Fitting an antibody to a DUF4238 domain

How does a binder cover a surface where oily side chains, charged groups and exposed backbone lie side by side? Burying hydrocarbon pays, but burying a polar group without a partner costs. That is the problem posed by this DUF4238 domain-containing protein from Eubacteriales.

Target: MNILGCPLKISATKQIYFPRLYIQHFGISPDKSVTVIRENHKDYFVYRIDVGHDLHENETRVVIRNGFTTIPTKFIRSNGLEPGKDNLFLLGIENGLKVSVKKDML

Starting antibody Fv: VH: QVQLKESGPGLVQPSQTLSLTCTVSGFTGNLYIDNWVRQATGRGLEWMGGVTSRGNTYYNSALKSRLTITRDTSKSQVFLKMHSLQSEDTATYYCARINLGFASFVFGLDAWGQGTTVTVSS VL: DIQMTQSPASLSASLGETVTIECRASEDIRDNLAWYQQKPGKSPQLLIYNADNLATGVPSRFSGSGSGTQYSLKINSLQSEDVASYFCQHYYELQLTFGGGTKLELK

Predicted starting complex, target first:
């Protein structure tokens, strides 16, 4: 069975929307602004709960507001993505929410 | 795929504490929510509460004061304890899972146990 | 907490008829709605998720629709194996409330 990510359209304003059940699974209220840790990779992100540790070099604190978060312009450009048209792909993994340009999450 | 099986005492007396076990076997993803649901004979389904694969618990507000849900990941088990049993707690108790991990985009309780019947009688 | 109101409570229909079951949420649940089928003496089974997506193996004569606070389950061309109780449930938040159920019987 192939593991495929859930498609998340990149809005014209460079935002994606997390399905509420995924956010709630991590104890994040979907009706509030919360700060989470985003692990930055070339062609994917991993979002996880901020437990107050010092950040690693590839980590950034980012805000999820009412289920929305902004995708960096550099990531969009370097991966050849078009806001308003292209999707990213979401998969729940053991340590967080993986968001990738690749539909096949292998 | 994933299989769930409930076990428990069957018959209990009023005011006692109910203890149920849900044993999970088969393939299981890394991201899931395990839930307890009960159904009195000829009645509807009542969600009781659940526990996530990260250990976060949540409860039906009406049952919260007397209900505790825990898990033992080393044994792939989920537990329900409910205090101060009364006759209206007579029901079939199910465990059921929401899978959020690999190979599924299905939201909802997509795996159910067979249920275990609990009778509260004097 | 979000309340789920389901109607009718019971329904009798003939083979081949089309039936519709309604579910109303006390507030907007943004399509975070599932339908379950429970055949007599059996555990419930997921039928529809996200308001209109069929679960694996569910016949295409089943369909879901609706948005906001108002949702429906439709069974086209009723078959004898469709005799069951049907329940809606929201998962908009971690209070996974069920509707009261609809018992479907064959005339």
């Amino acid at each position: 069975m192939n593991i495929l990510g859930c498609p998340l359209k990149i809005s014209a304003t460079k935002q994606i929307y997390f399905p509420r059940l995924y956010i709630q699974h991590f104890g994040i209220s979907p009706d509030k602004s919360v700060t989470v840790i985003r692990e930055n990779h070339k062609d994917y992100f991993v979002y996880r709960i901020d437990v107050g540790h010092d950040l690693h070099e590839n980590e950034t604190r980012v805000v999820i507001r009412n289920g929305f978060t902004t995708i960096p312009t550099k990531f969009i450009r370097s991966n050849g993505l078009e806001p308003g048209k292209d999707n990213l792909f979401l998969l729940g993994i053991e340590n967080g929410l993986k968001v990738s340009v690749k539909k096949d999450m292998l | 795929q994933v299989q769930l099986k409930e076990s428990g005492p069957g018959l209990v007396q009023p005011s006692q504490t109910l203890s149920l076990t849900c044993t999970v076997s088969g393939f299981t993803g890394n991201l899931y929510i395990d839930n307890w649901v009960r159904q009195a004979t000829g009645r509807g389904l009542e969600w009781m509460g659940g526990v996530t694969s990260r250990g976060n618990t949540y409860y039906n507000s009406a049952l919260k004061s007397r209900l505790t849900i825990t898990r033992d990941t080393s044994k792939s088990q989920v537990f329900l304890k409910m205090h101060s049993l009364q006759s209206e707690d007579t029901a079939t108790y199910y465990c059921a899972r929401i899978n959020l991990g690999f190979a599924s985009f299905v939201f909802g309780l997509d795996a159910w146990g067979q249920g275990t019947t609990v009778t509260v009688s004097s | 907490d979000i309340q789920m109101t389901q109607s009718p409570a019971s329904l009798s229909a003939s083979l081949g008829e089309t039936v519709t079951i309604e579910c109303r949420a006390s507030e907007d649940i943004r399509d975070n709605l599932a339908w379950y089928q429970q055949k007599p003496g059996k555990s419930p089974q997921l039928l529809i998720y996200n308001a209109d997506n069929l679960a694996t193996g569910v016949p295409s004569r089943f369909s879901g629709s609706g948005s906001g606070t108002q949702y429906s389950l439709k069974i086209n061309s009723l078959q004898s194996e469709d005799v069951a109780s049907y329940f809606c449930q929201h998962y908009y938040e971690l209070q996974l409330t069920f509707g009261g159920g609809t018992k479907l019987e064959l005339k």

Numbering runs sequentially along each chain. Antibody residues are marked HC (heavy chain) or LC (light chain), and unmarked residues are the target's. Every structure and binding effect here is a computed estimate that only experiment could confirm. Each mutant is built on, and compared with, the best design so far, called the baseline.

1. The starting antibody has no reliable pose, so we cannot say what its residues touch. Does HC G101R/F105Y with LC Y91E raise, lower or preserve predicted binding? It lowers it. The mutant has no dependable pose either, so contacts offer no explanation, and the baseline stays.

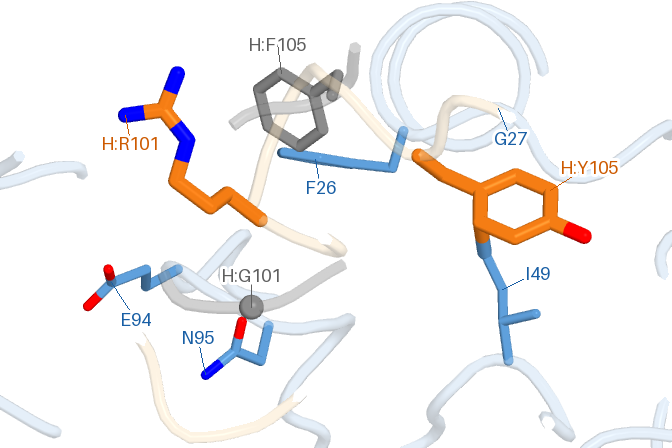
HC F105Y and G101R near Phe26, Glu94 and Asn95, with the old binder laid onto the new pose; old side chains are gray, new ones orange and target residues blue. Only one of the repeated predictions is pictured each time, with dashes for its possible hydrogen bonds; the description keeps to bonds found in a majority of the models.

2. Still without contacts to guide us, take HC S104L with LC Y92D. Is this mutant likely to gain or lose affinity? It is predicted to gain, and becomes the baseline. A pose emerges in which LC Asp92 forms a salt bridge with Arg20, while HC Leu104 has no lasting contact. The charge pair may help settle the antibody, but we cannot separate the two mutations.

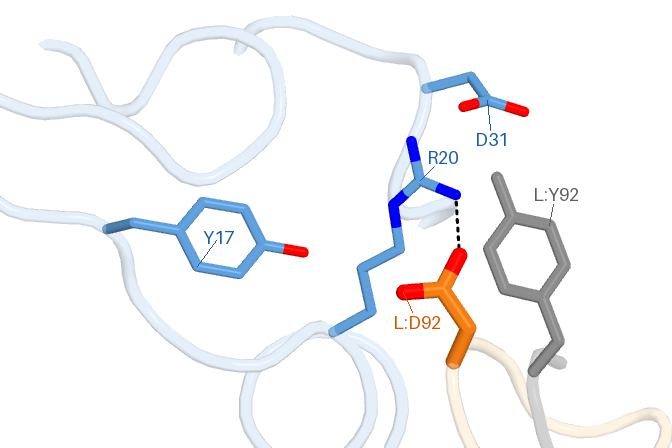
LC Y92D beside Tyr17, Arg20 and Asp31.

3. HC Arg54, in CDR-H2, lies against His25 and Phe26 and hydrogen-bonds to the Glu94 backbone. Would I regret ordering HC R54F? Probably, since predicted binding gets worse. The ring retains the packing but cannot make the hydrogen bond, and perhaps its rigid bulk buys nothing in return. We keep arginine.

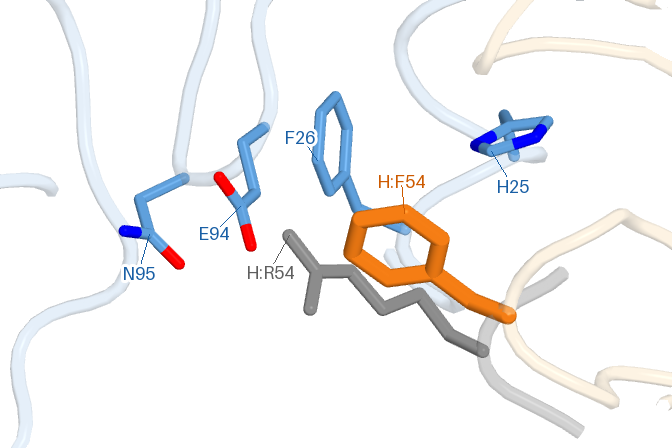
HC R54F among His25, Phe26, Glu94 and Asn95.

4. HC Leu31, in CDR-H1, rests on His25, Phe26, Gly92 and Ile93; HC Phe102 grazes Ile3; LC Asp92 pairs with Arg20. Does HC L31M/F102G with LC D92Y compromise recognition? No, modelled recognition improves, and all three carry forward. HC Met31 gives up Ile93 but reaches Tyr22 and Leu97, while HC Gly102 only brushes the target. The restored LC Tyr92 packs against Arg20 and hydrogen-bonds to it through its backbone, so that salt bridge is dispensable. Methionine's flexible reach is a plausible contributor, though not an isolated one.

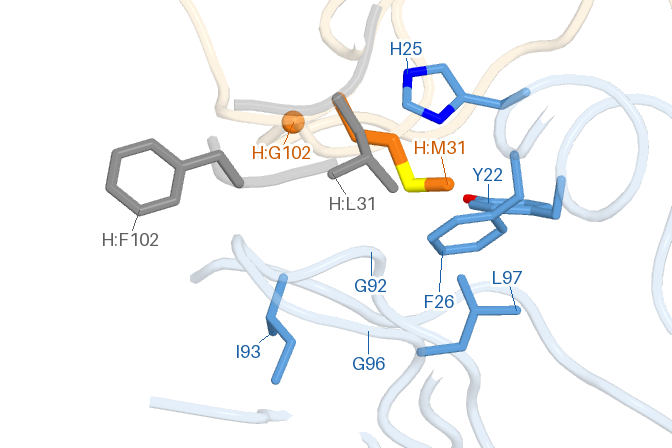
HC L31M and F102G with Tyr22, His25, Phe26, Gly92 and Leu97.

5. HC Met31 now sits among Tyr22, His25, Phe26, Gly92 and Leu97, HC Ala103 touches Met1, and LC Tyr92 holds Arg20. What does HC M31Y/A103M with LC Y92L do to predicted binding? It lowers it sharply, and the mutant is dropped. No reliable pose survives. Tyrosine may crowd the hollow that methionine fills, but either companion mutation could be responsible.

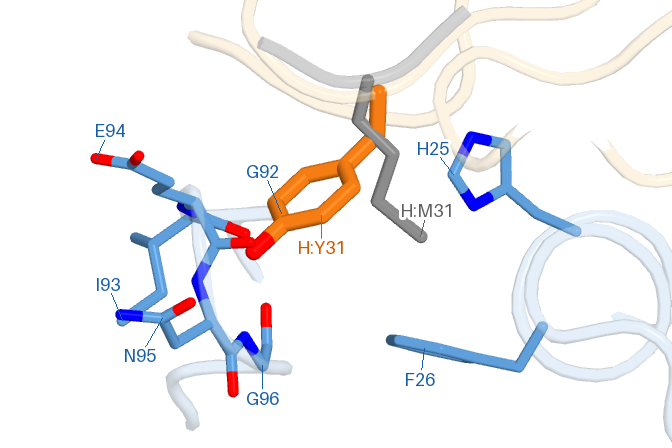
HC M31Y near His25, Phe26 and Gly92, with the mutant laid onto the earlier design's pose.

6. LC Gln95, in CDR-L3, makes no stable contact with the target. Should LC Q95P gain or lose affinity? It is expected to gain, and joins the baseline. Proline makes no stable contact either, but nearby LC Glu93 now packs against Arg20. Proline restricts the backbone, so it may hold the loop in a shape that presents its neighbours better.

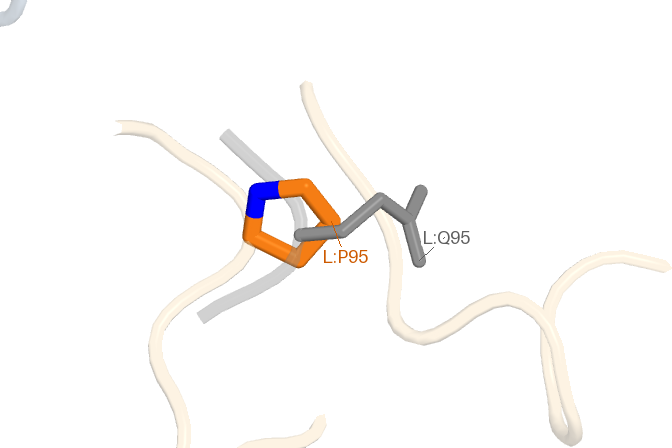
LC Q95P, with no target residue close enough to draw.

7. HC Met31 fills its hollow, HC Asn56 hydrogen-bonds to the His25 backbone and touches Gly27, and HC Ala103 makes a backbone-to-backbone bond with Leu4. Is HC M31N/N56T/A103S an order I would regret? Probably; computed binding falls, so we discard it. HC Asn31 bonds to the Gly92 backbone but loses Tyr22, Phe26 and Leu97. HC Thr56 keeps only Gly27, and HC Ser103 merely skims the target's N-terminus. One new polar contact seems poor payment for these losses.

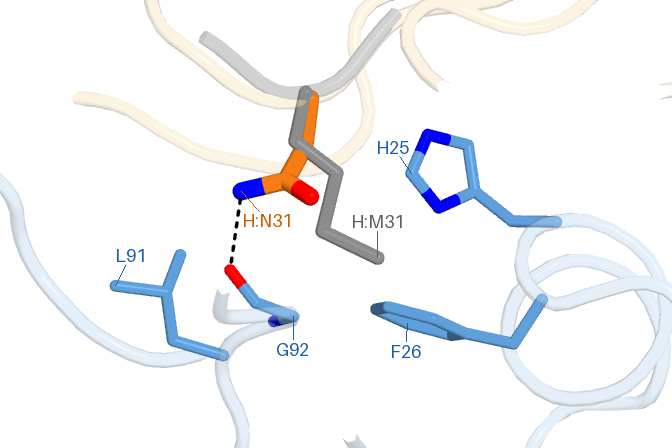
HC M31N near His25, Phe26, Leu91 and Gly92, with the old binder laid onto the new pose.

8. Starting from those same HC Met31 and HC Asn56 contacts, does HC M31Q/N56I compromise recognition? Yes, in the model it does, and the baseline stands. HC Gln31 hydrogen-bonds to His25 and the Ile93 backbone, yet it too misses Tyr22, Phe26 and Leu97. HC Ile56 cannot bond to the His25 backbone. Either a polar group in an oily spot or an oily group in a polar spot could explain the decline.

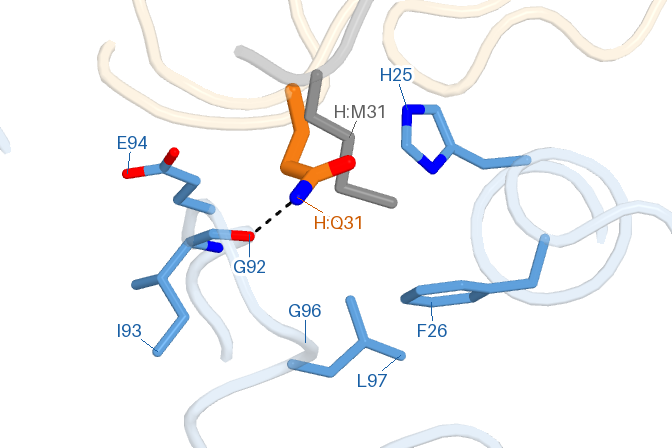
HC M31Q among His25, Phe26, Gly92, Ile93 and Leu97.

9. HC Arg54 now packs on His25 and Phe26, pairs with Asp50 and hydrogen-bonds to Asn95. HC Tyr58 lies on Gln24 and bonds to its backbone, and LC Tyr92 leans on Arg20. Does HC R54G/Y58H with LC Y92E raise, lower or preserve predicted binding? It lowers it greatly, and we keep none of these. HC Gly54 offers only a backbone bond to His25, HC His58 scarcely reaches Gln24, and HC Thr52 loses its bond to the His25 backbone. LC Glu92 gains a salt bridge with Arg20, while LC Arg30 bonds to Tyr17 but comes close to Arg20's like charge. The weakened CDR-H2 grip probably outweighs the gains.

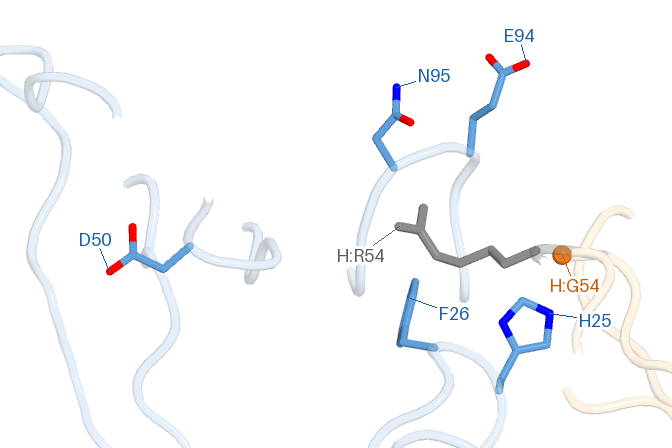
HC R54G with His25, Phe26, Asp50 and Asn95.

10. In CDR-H3, HC Gly102 brushes Ile3, Leu91 and Gly92, HC Phe105 covers Leu4 through Pro7, and HC Phe107 meets Cys6 and Tyr22. Is HC G102F/F105Y/F107Q likely to gain or lose affinity? Neither; predicted affinity roughly holds, and so does the baseline. HC Tyr105 only grazes Pro7 and HC Gln107 disengages, but HC Phe102 settles on Ile3 and HC Val106 finds Tyr22. The loop apparently trades one set of contacts for another.

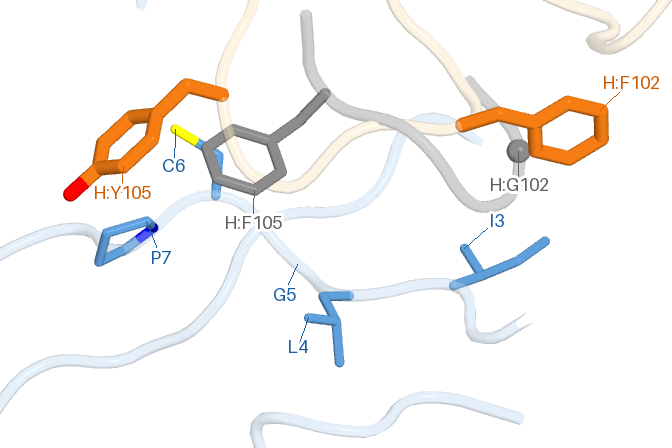
HC F105Y and G102F along the stretch from Ile3 to Pro7.

11. HC Asn30, in CDR-H1, rests against Glu94. Would I regret ordering HC N30F? No, it improves predicted binding, and we carry it forward. The ring keeps Glu94 and adds Ile93. As this is the only mutation, the credit is its own, and covering more hydrophobic surface is the likely reason.

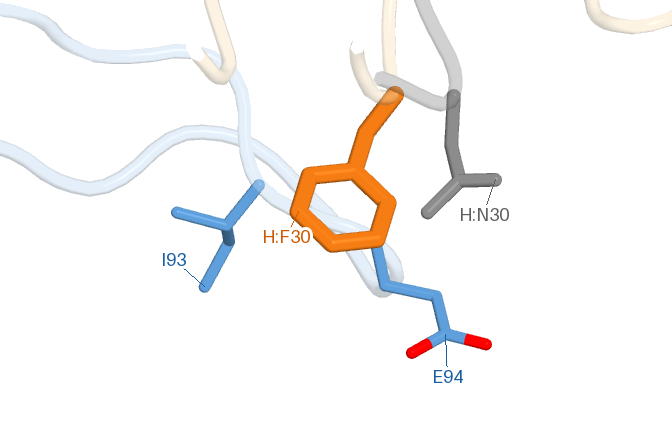
HC N30F beside Ile93 and Glu94.

12. HC Gly102 lightly touches Ile3 and Leu91. Does HC G102W compromise recognition? No, modelled recognition is essentially unaffected, and glycine stays. Tryptophan packs against Ile3, as phenylalanine does here, but this contact may be too peripheral to pay.

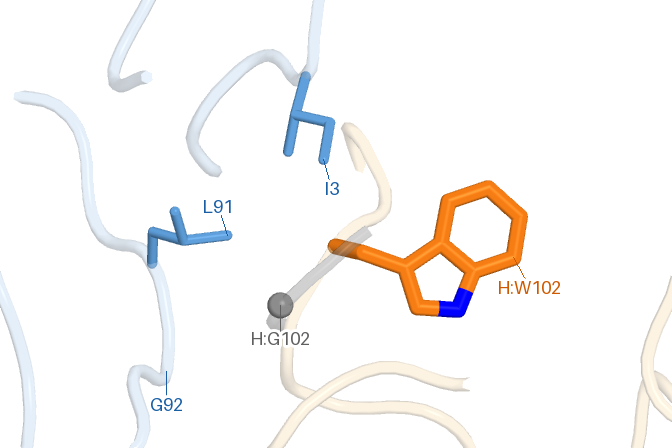
HC G102W near Ile3, Leu91 and Gly92.

13. LC Tyr91, in CDR-L3, just reaches Leu21. Does LC Y91D raise, lower or preserve predicted binding? It more or less preserves it, leaving the baseline unchanged. Aspartate makes the same glancing contact, suggesting that the interface asks little of this side chain.

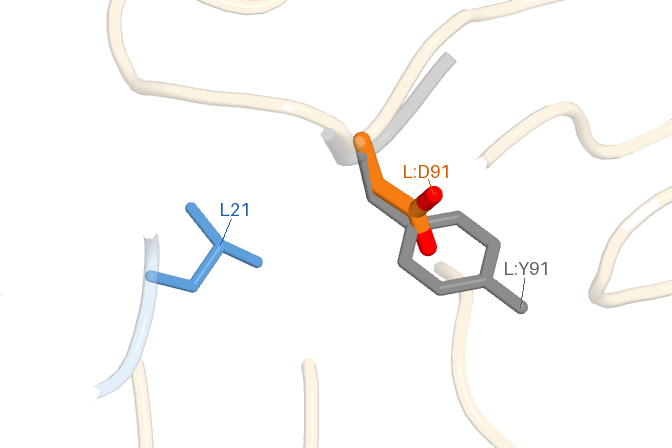
LC Y91D beside Leu21.

14. HC Gly29 has no persistent contact, HC Arg54 at this stage only packs on His25 and Phe26, and HC Phe105 skims Leu4. Should HC G29P/R54V/F105Y gain or lose affinity? It is predicted to gain, and becomes the baseline. HC Val54 sits on His25, the HC Ser53 backbone gains a hydrogen bond to His25, and HC Tyr105 packs on Cys6 and Pro7. HC Pro29 stays clear of the target but may stiffen CDR-H1. We cannot apportion the credit, though arginine is evidently replaceable.

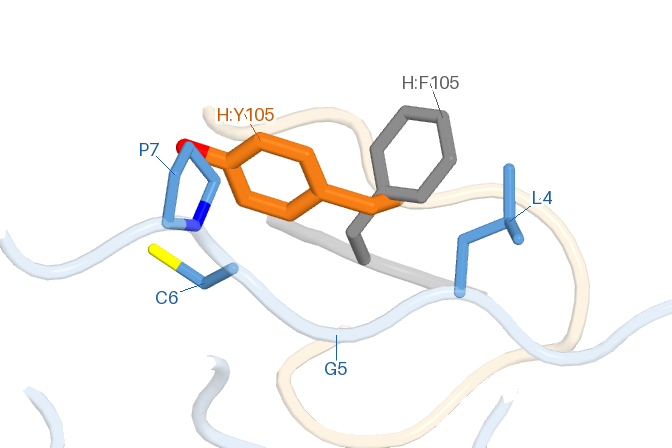
HC F105Y with Leu4, Gly5, Cys6 and Pro7.

15. HC Phe30 covers Ile93 and Glu94, HC Met31 occupies its hollow, and HC Tyr105 lies on Cys6 and Pro7. Is HC F30K/M31F/Y105M an order to regret? Very probably, as predicted binding gets far worse, and we set it aside. HC Lys30 loses Ile93 without forming a salt bridge to Glu94, HC Phe31 misses Tyr22 and Leu97, and HC Met105 swaps Pro7 for Leu91. HC Leu100 also loses its backbone bond with Gly92, so the damage probably spreads beyond the mutated sites.

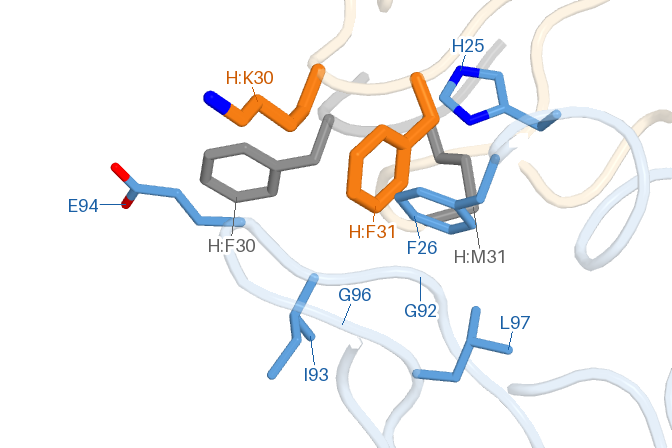
HC M31F and F30K near His25, Phe26, Ile93, Glu94 and Leu97.

16. HC Met31 still reaches Leu97, while LC Leu94 packs on Leu21 and Gln24 and bonds to Gln24 through its backbone. Does HC M31L with LC L94F compromise recognition? Yes, the prediction worsens, and the baseline stays. LC Phe94 keeps the same contacts, but HC Leu31 falls short of Leu97, and HC Leu100 loses both Leu21 and its Gly92 bond. New contacts from HC Tyr32 to His25 and HC Val54 to Phe26 apparently do not compensate. Leucine's shorter reach is a suspect, although the LC ring could also disturb the fit.

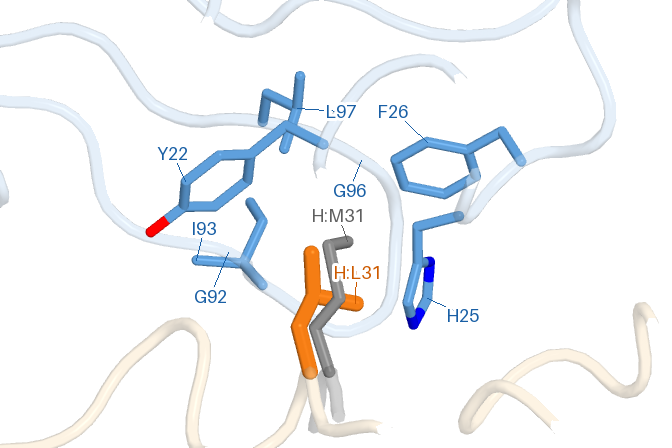
HC M31L among Tyr22, His25, Phe26, Gly92 and Leu97.

The best design is mutant 14, which has a confident modelled interface and is predicted to bind far better than the start. It carries HC G29P/N30F/L31M/R54V/F102G/S104L/F105Y and LC Q95P.

Final sequence: VH: QVQLKESGPGLVQPSQTLSLTCTVSGFTPFMYIDNWVRQATGRGLEWMGGVTSVGNTYYNSALKSRLTITRDTSKSQVFLKMHSLQSEDTATYYCARINLGGALYVFGLDAWGQGTTVTVSS VL: DIQMTQSPASLSASLGETVTIECRASEDIRDNLAWYQQKPGKSPQLLIYNADNLATGVPSRFSGSGSGTQYSLKINSLQSEDVASYFCQHYYELPLTFGGGTKLELK

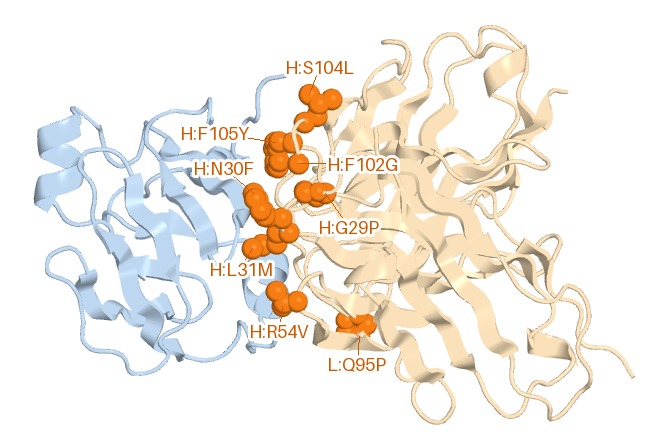
The whole final complex, with the target pale blue, the binder pale orange and side chains that differ from the start as orange spheres.

So what does this target want? The predictions favor hydrophobic cover between its helix and the segment from Gly92 to Leu97: phenylalanine at HC 30 over Ile93, flexible methionine at HC 31 reaching Leu97, and leucine at HC 100 against Leu21, Tyr22 and His25. Every mutant replacing that methionine fares worse, though always alongside other mutations.

Around Gln24 and His25, they favor hydrogen-bonding side chains at HC Thr52, Ser53, Asn56 and Tyr58, with compact valine at HC 54. LC Leu94 covers Leu21 and Gln24, LC Tyr92 packs on Arg20, and LC Glu93 supplies its countercharge, probably helped by proline at LC 95. Aromatics at HC 105 and 107 lie against Cys6 but appear less essential, while HC 102 and LC 91 tolerate very different residues.

The predictions argue against rings or polar groups at HC 31, phenylalanine at HC 54, and stripping CDR-H2 of its hydrogen bonds. Nor do they favor chasing a new salt bridge or hydrogen bond at the expense of close packing.